# Side-chain requirements for a minibinder against ScpB

A binder at this site had to satisfy the backbone hydrogen-bonding groups of an exposed strand while covering neighboring helices that mix nonpolar side chains with both acidic and basic ones. The target was the SMC-Scp complex subunit ScpB of Thermogymnomonas acidicola, and the binder was a 64-residue miniprotein. All structures and outcomes reflect a prediction model's view of the interface, not laboratory measurements.

Target sequence: MDLIRRLEALLFATRQPLSVSDLSSLVGEEEGAVRKALRQLVKQYSGDGTAMEIRRIGHRYRMALKSEYVELAMPVAEAEMSRSEIDALAYIAKHPGCFRGELRYVVGSDYKSVLQSLKKKGLIYTRRYRNSERVRLTKAFYERFEIKEQQGEGKDVS

Starting binder: MSLADEFSFEALYGLDDVDKIVIVFPDDDPNIYYLQFVDEDGNILAEFEIEFGRDGRRRIRRIK

Predicted starting complex, target first:
Amino acid sequence: MDLIRRLEALLFATRQPLSVSDLSSLVGEEEGAVRKALRQLVKQYSGDGTAMEIRRIGHRYRMALKSEYVELAMPVAEAEMSRSEIDALAYIAKHPGCFRGELRYVVGSDYKSVLQSLKKKGLIYTRRYRNSERVRLTKAFYERFEIKEQQGEGKDVS
Amino acid sequence: MSLADEFSFEALYGLDDVDKIVIVFPDDDPNIYYLQFVDEDGNILAEFEIEFGRDGRRRIRRIK
């Protein structure tokens, strides 16, 4: 029936980019027809009448906010990780082995729930140290994240 | 279930082909950090300046 609208619905609902092959299987239409409909859908979203766009990433397609609206949407949007979780990760990255209670100062009274969520995601672990626990980053964290210290001093003058 | 549960981090930030998230700590300001979303070639796709804040009252500014 309305192939363009079915593709639009799938791209809206998906959590990851979809290929033409993926979309073809999901809607039960030939890949050629899907490509044709995707070109029309991309064109429909290219104008300034929408805050959204359809992006092509290699052989895959994704619906996304146009970049000029990302900052506006950030305070109300739910990300894959919460803002509190990102703050906690950044603090732990800056202070490896910090005490669990220090996170209260960074993310507030919800810190226990934030740390539990990061633990469930496999991004942090804790170790007992006397009457407390120390918090550290996992190997899984380093598979997706990298930490850099900014180096700005020009101290080689001789 | 809310509508927000259907968006991914990449969809919100308008990003694709993100390989790594880089956290950068500047040496001259302890109150901020940067989040860089980089592809597998190391190109910065997006960058945000984030101020540490109490109870989530922090400023976030996109700089790339």

At each step, a script made substitutions in the incumbent, the best binder so far, and the variant was compared with it.

## The first strand and the binder helix

Step 1 changed K to E at position 20 and I to M at position 60, and predicted binding was inferior. Binder K20, in the first strand, had grazed target E143 and E146, so charge reversal may have been unfavorable. Binder I60, in the fourth strand, had rested against target M74 and R83. The variant could not be placed reliably.

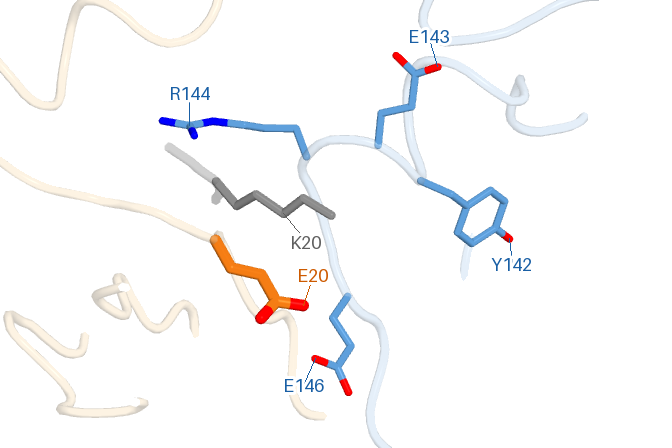
K to E at position 20 near target Y142, E143, R144 and E146, with the old side chain gray, the new one orange and target residues blue. Throughout, dashed lines are the polar contacts of just the one model drawn; the text goes by what most predictions agree on, which may be fewer bonds.

Step 2, L to I at position 12 with F to N at position 48, was neutral for predicted binding. Helical position 12 left target A77, and third-strand position 48 left target M74, suggesting that neither nonpolar contact was essential. The incumbent stayed.

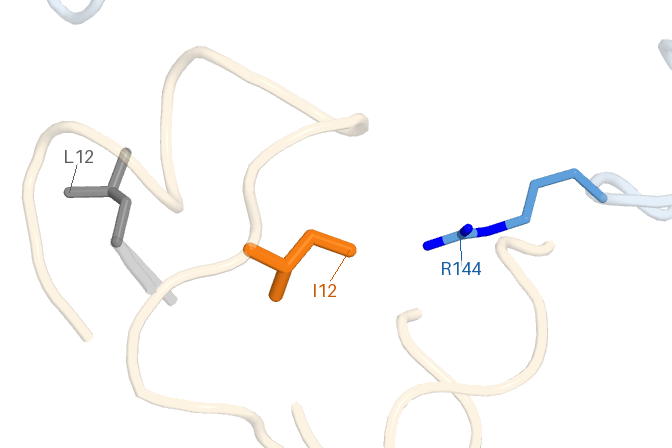
L to I at position 12 with target R144, the old binder superimposed on the new pose.

With Y to F at position 13 and L to G at position 35 in step 3, modelled binding appeared diminished. Binder F13 still met target V70 and M74, but glycine in the second strand had no side chain to cover target I86. Binder F9 also left that isoleucine, consistent with a loosened hydrophobic cluster.

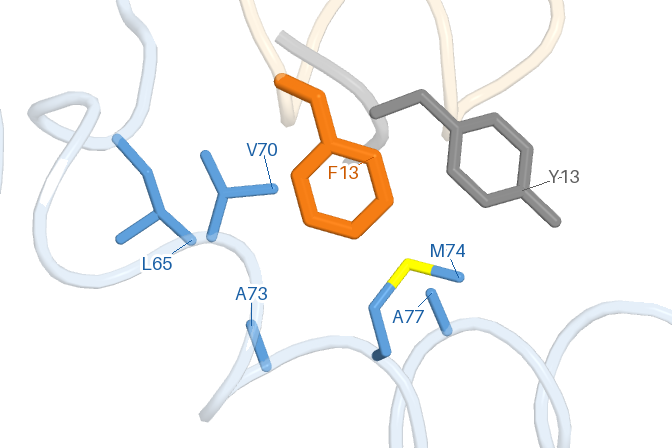
Y to F at position 13 with target V70, A73, M74 and A77.

Step 4, L to R at position 12 with K to P at position 20, greatly reduced predicted affinity. No dependable pose remained. Arginine replaced a leucine that had touched target A77, while proline, lacking an amide hydrogen, may have distorted the strand that paired with the target.

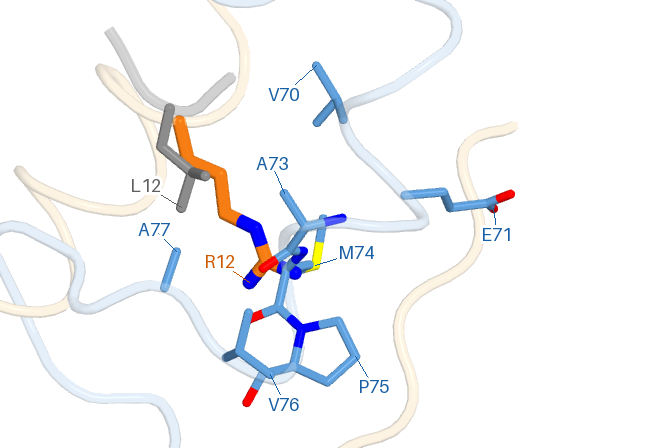
L to R at position 12 near target A73, M74 and A77, the variant superimposed on the earlier pose.

When step 5 changed A to E at position 11 and R to G at position 62, computed affinity held, and the incumbent stayed. These positions lost backbone hydrogen bonds to target L65 and E71, respectively. New bonds from the binder backbone to target R83 may have compensated.

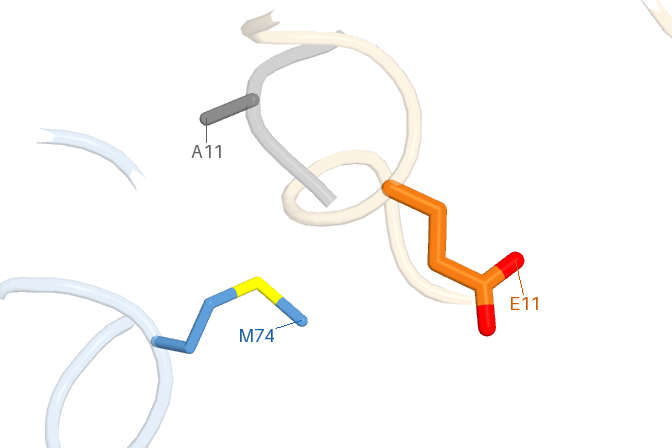
A to E at position 11 with target M74, the old binder superimposed on the new pose.

## The sheet face and flanking loops

Step 6 changed A to K at position 11 and I to Y at position 60, and predicted binding was inferior. Binder K11 reached target F12, and the tyrosine hydrogen-bonded to target D87. However, binder F52 left target A90 and Y91, and binder Y33 left target I86, losses that may have outweighed the gains.

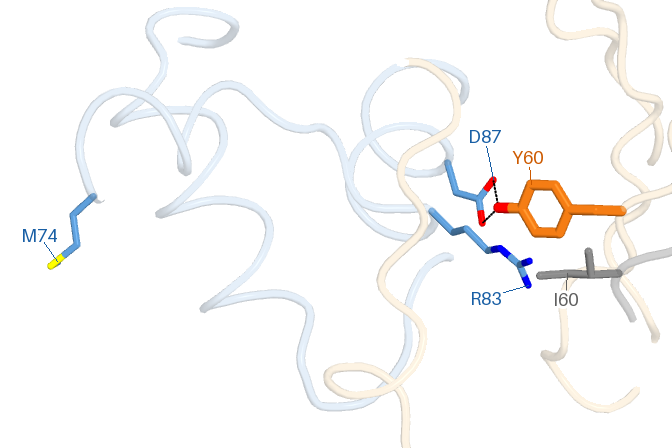
I to Y at position 60 with target M74, R83 and D87.

Step 7, L to F at position 35 with R to K at position 61, was a setback for predicted binding. Position 61 had no persistent contact with either side chain. The phenylalanine still touched target I86, but its bulk may have shifted the sheet, as binder F52 again left target A90 and Y91.

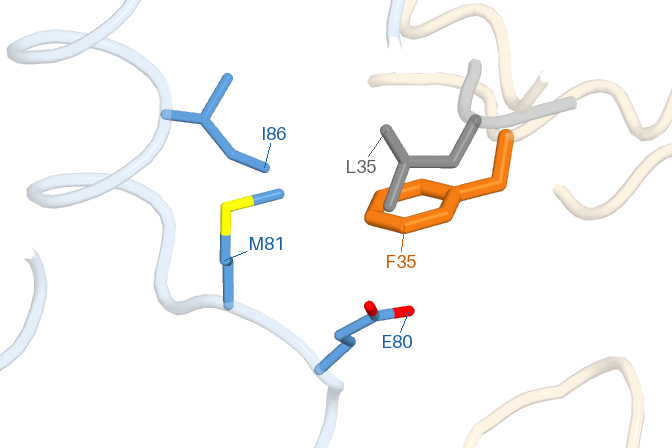
L to F at position 35 with target E80, M81 and I86.

With I to A at position 23 and Y to L at position 33 in step 8, modelled binding appeared sharply diminished. Binder I23 had covered target A90 and F145, while binder Y33 had covered target I86 and A90 and hydrogen-bonded to target D87. The smaller side chains probably left this patch underfilled, and no reliable pose emerged.

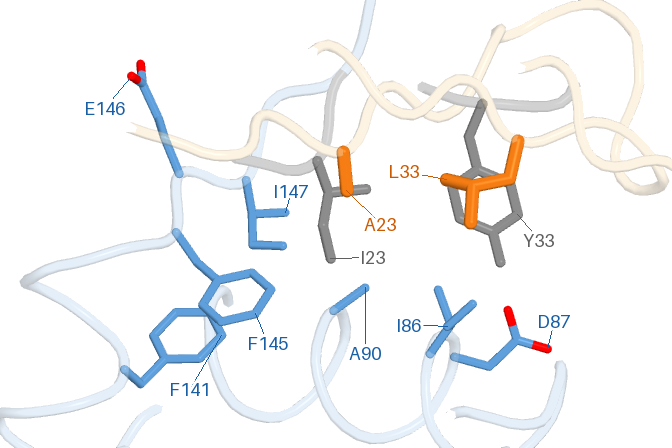
I to A at position 23 and Y to L at position 33 with target I86, D87, A90 and F145.

Step 9, F to Y at position 7 with R to A at position 58, reduced predicted affinity. Position 7 remained marginal. Alanine at loop position 58 touched target R83 but could not keep arginine's salt bridge to target D87. Binder I23 and L35 also slipped off target A90 and I86, respectively.

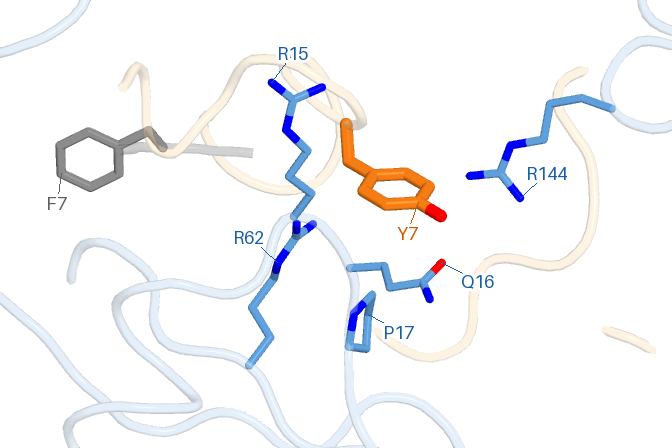
F to Y at position 7 with target R62 and R144, the old binder superimposed on the new pose.

When step 10 changed Y to F at position 13 and D to L at position 27, computed affinity fell. The loop leucine lay along target E149 to Q151, but position 13 left target V70 and M74, and binder F25 left target E149. Leucine may have gained little from such polar neighbors.

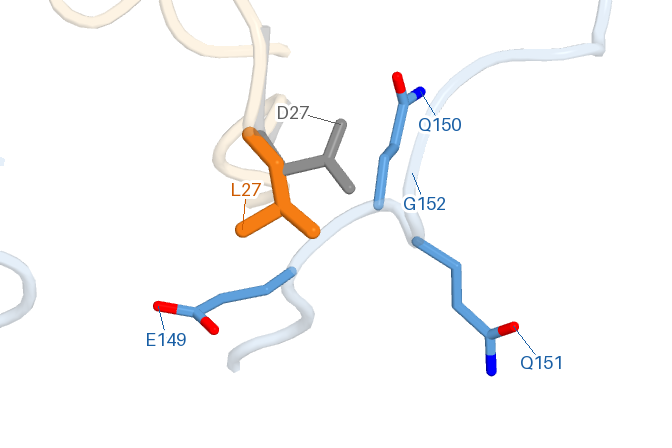
D to L at position 27 with target E149 to G152, the old binder superimposed on the new pose.

Step 11 changed Y to K at position 33 and D to S at position 55, and predicted binding was far inferior, with no trustworthy pose. Binder D55 had only brushed the target. Although lysine could in principle pair with target D87, it lacked a ring to cover target I86 and A90, making position 33 the likelier cause.

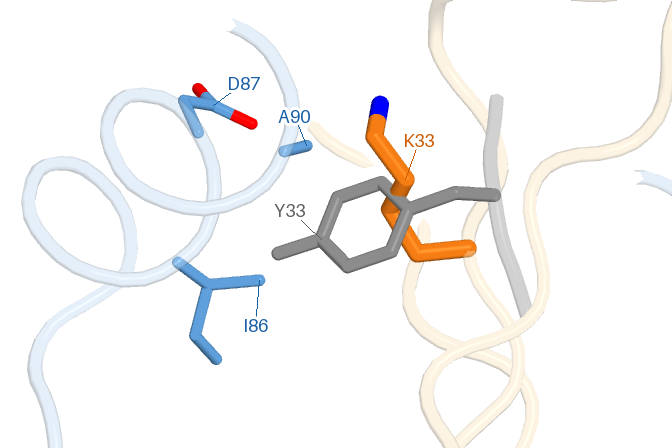
Y to K at position 33 with target I86, D87 and A90.

## The amino-terminal region, third strand and loops

Step 12, A to S at position 4 with A to F at position 11, improved predicted binding and became the incumbent. Binder S4 made no lasting contact, and binder F11 only skimmed target R62 and L65. The benefit may have been indirect, since the shifted pose brought binder I23 against target F141 and binder F52 against target D87.

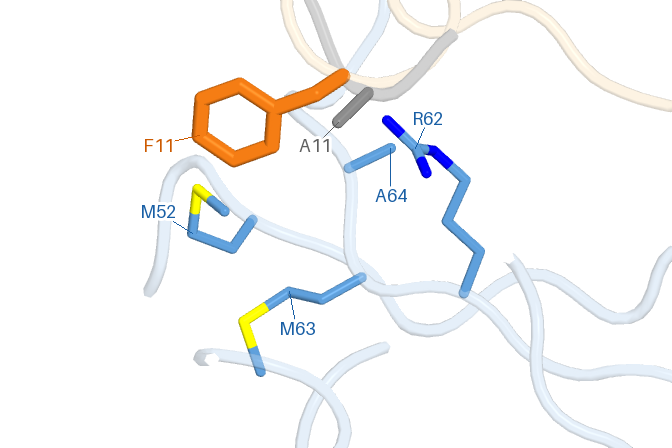
A to F at position 11 with target M52, R62, M63 and A64.

With L to K at position 3 and D to S at position 27 in step 13, modelled binding appeared unaffected. Position 3 stayed clear of the target. The serine formed hydrogen bonds to the backbone of target Q150 and Q151, but these brought no evident advantage, and the incumbent stayed.

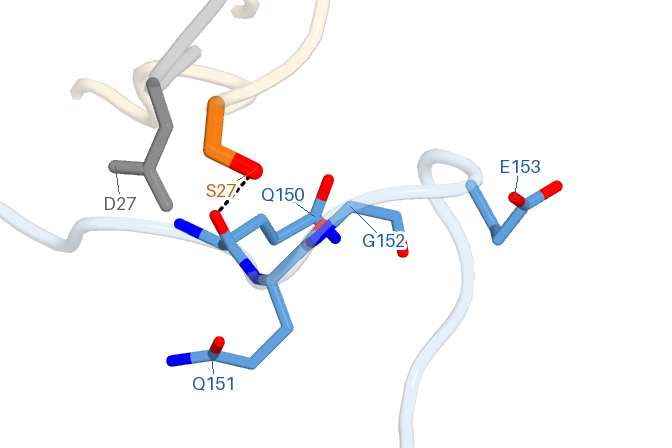
D to S at position 27 with target Q150, Q151 and G152.

Step 14, V to I at position 18 with I to L at position 50, enhanced predicted affinity and was carried forward. Loop position 18 lost its faint contact with target R144. In the third strand, leucine settled against target R83, perhaps fitting its aliphatic stem better than β-branched isoleucine. Binder R58 and the backbone of binder R59 gained hydrogen bonds to target S84 and R83, respectively.

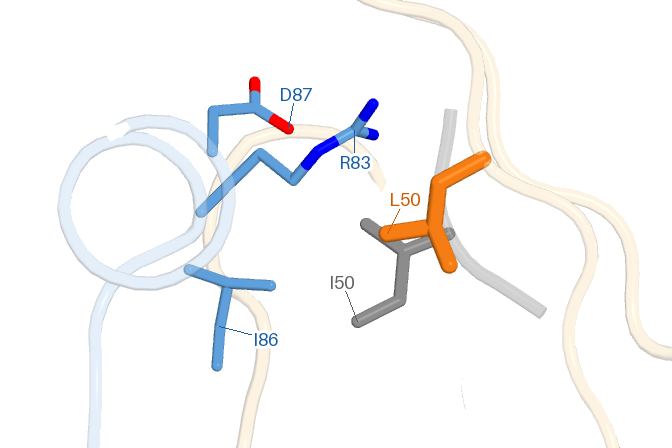
I to L at position 50 with target R83, I86 and D87.

When step 15 changed D to N at position 16 and R to M at position 58, computed affinity fell. Binder N16 only grazed the target. Methionine kept contact with target R83 but gave up the hydrogen bond to target S84 and the salt bridge to target D87, apparently without compensation. Binder F52 also left target D87 and V106.

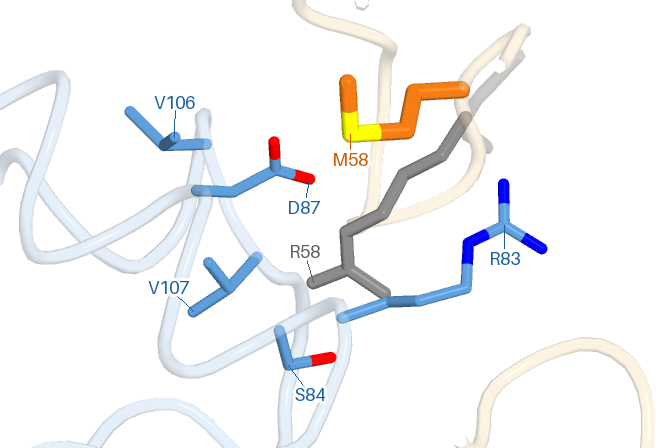
R to M at position 58 with target R83, S84, D87 and V106.

Step 16 changed E to Q at position 10 and F to A at position 11, and predicted binding was indistinguishable from that of the incumbent, which stayed. Position 10 remained peripheral. Binder F11 had by then settled on target M74, which alanine scarcely reached, so the ring seemed dispensable in this background.

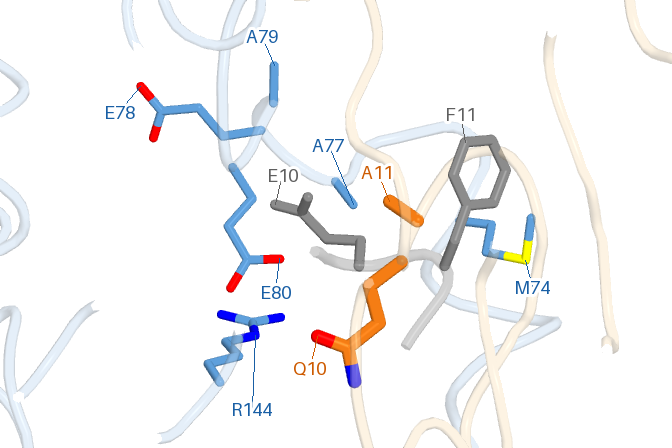
E to Q at position 10 and F to A at position 11 with target M74, A77 and E80.

Step 17, R to L at position 54 with R to G at position 58, improved predicted binding and became the incumbent. Binder R54 had made no stable contact, whereas leucine found nonpolar partners in target Y105 and V107. Glycine gave up the salt bridge to target D87 but removed a positive charge beside target R83 and bonded to that residue through its backbone. The backbones of binder D55 and G56 gained bonds to target V107 and S84, respectively. Glycine's flexibility may have allowed this fit, though neither substitution was tested alone.

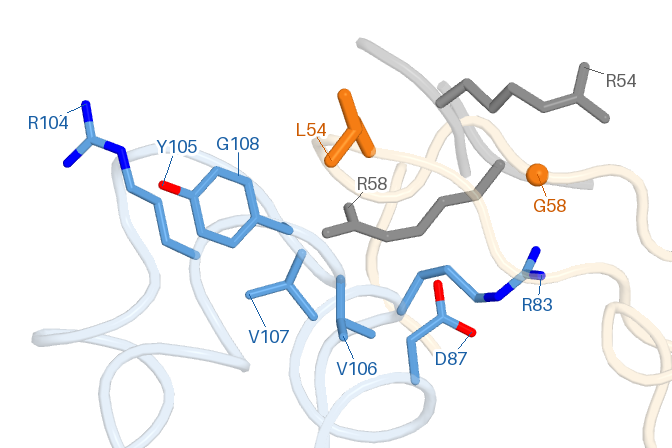
R to L at position 54 and R to G at position 58 with target R83, D87, Y105 and V107.

With D to N at position 5 and D to N at position 55 in step 18, modelled binding appeared unaffected, and the incumbent stayed. Position 5 lost only a glancing contact with target R83. Position 55 kept its bond to target V107, as expected for an interaction between backbones.

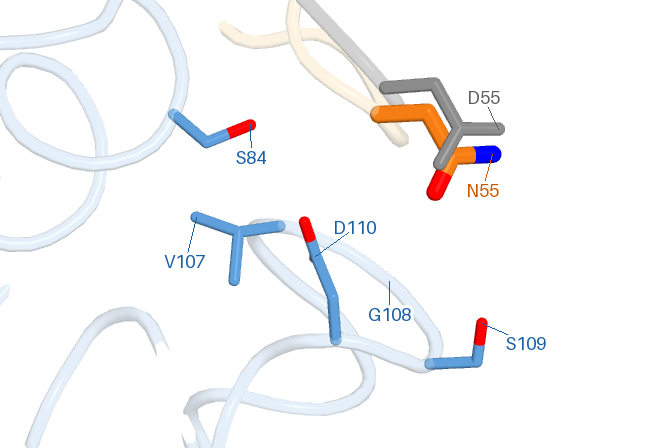
D to N at position 55 with target S84, V107 and G108, the old binder superimposed on the new pose.

## The assembled interface

The best design, from step 17, carried the substitutions of steps 12, 14 and 17. It had a confidently modelled interface and far better predicted binding than the starting binder.

Final binder: MSLSDEFSFEFLYGLDDIDKIVIVFPDDDPNIYYLQFVDEDGNILAEFELEFGLDGRGRIRRIK

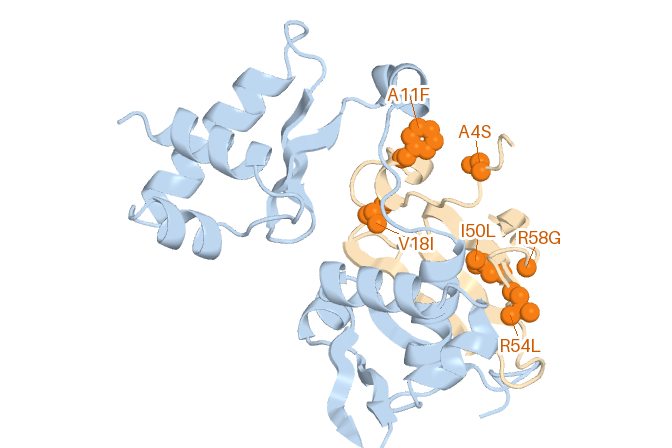
The whole final complex, with the target pale blue, the binder pale orange and side chains that differ from the start as orange spheres.

Because substitutions came in pairs, individual preferences remained inferences. The predictions favored an intact binder strand at positions 21 to 25, paired with target R144 to Q150. They favored large hydrophobic side chains at binder I23, F25 and F52 around target A90, and tyrosine at position 33, which combined nonpolar cover with a hydrogen bond to target D87. Leucines suited position 50, against target R83, and position 54, against target Y105 and V107. Glycine suited position 58 when accompanied by binder L54, with the loop engaging the target through its backbone.

The predictions disfavored variants that shrank binder I23, replaced binder Y33, L35 or I60, put glutamate or proline at position 20, removed the hydroxyl of binder Y13, or placed alanine or methionine at position 58. Added peripheral contacts offered little when packing around target I86 and A90 was lost.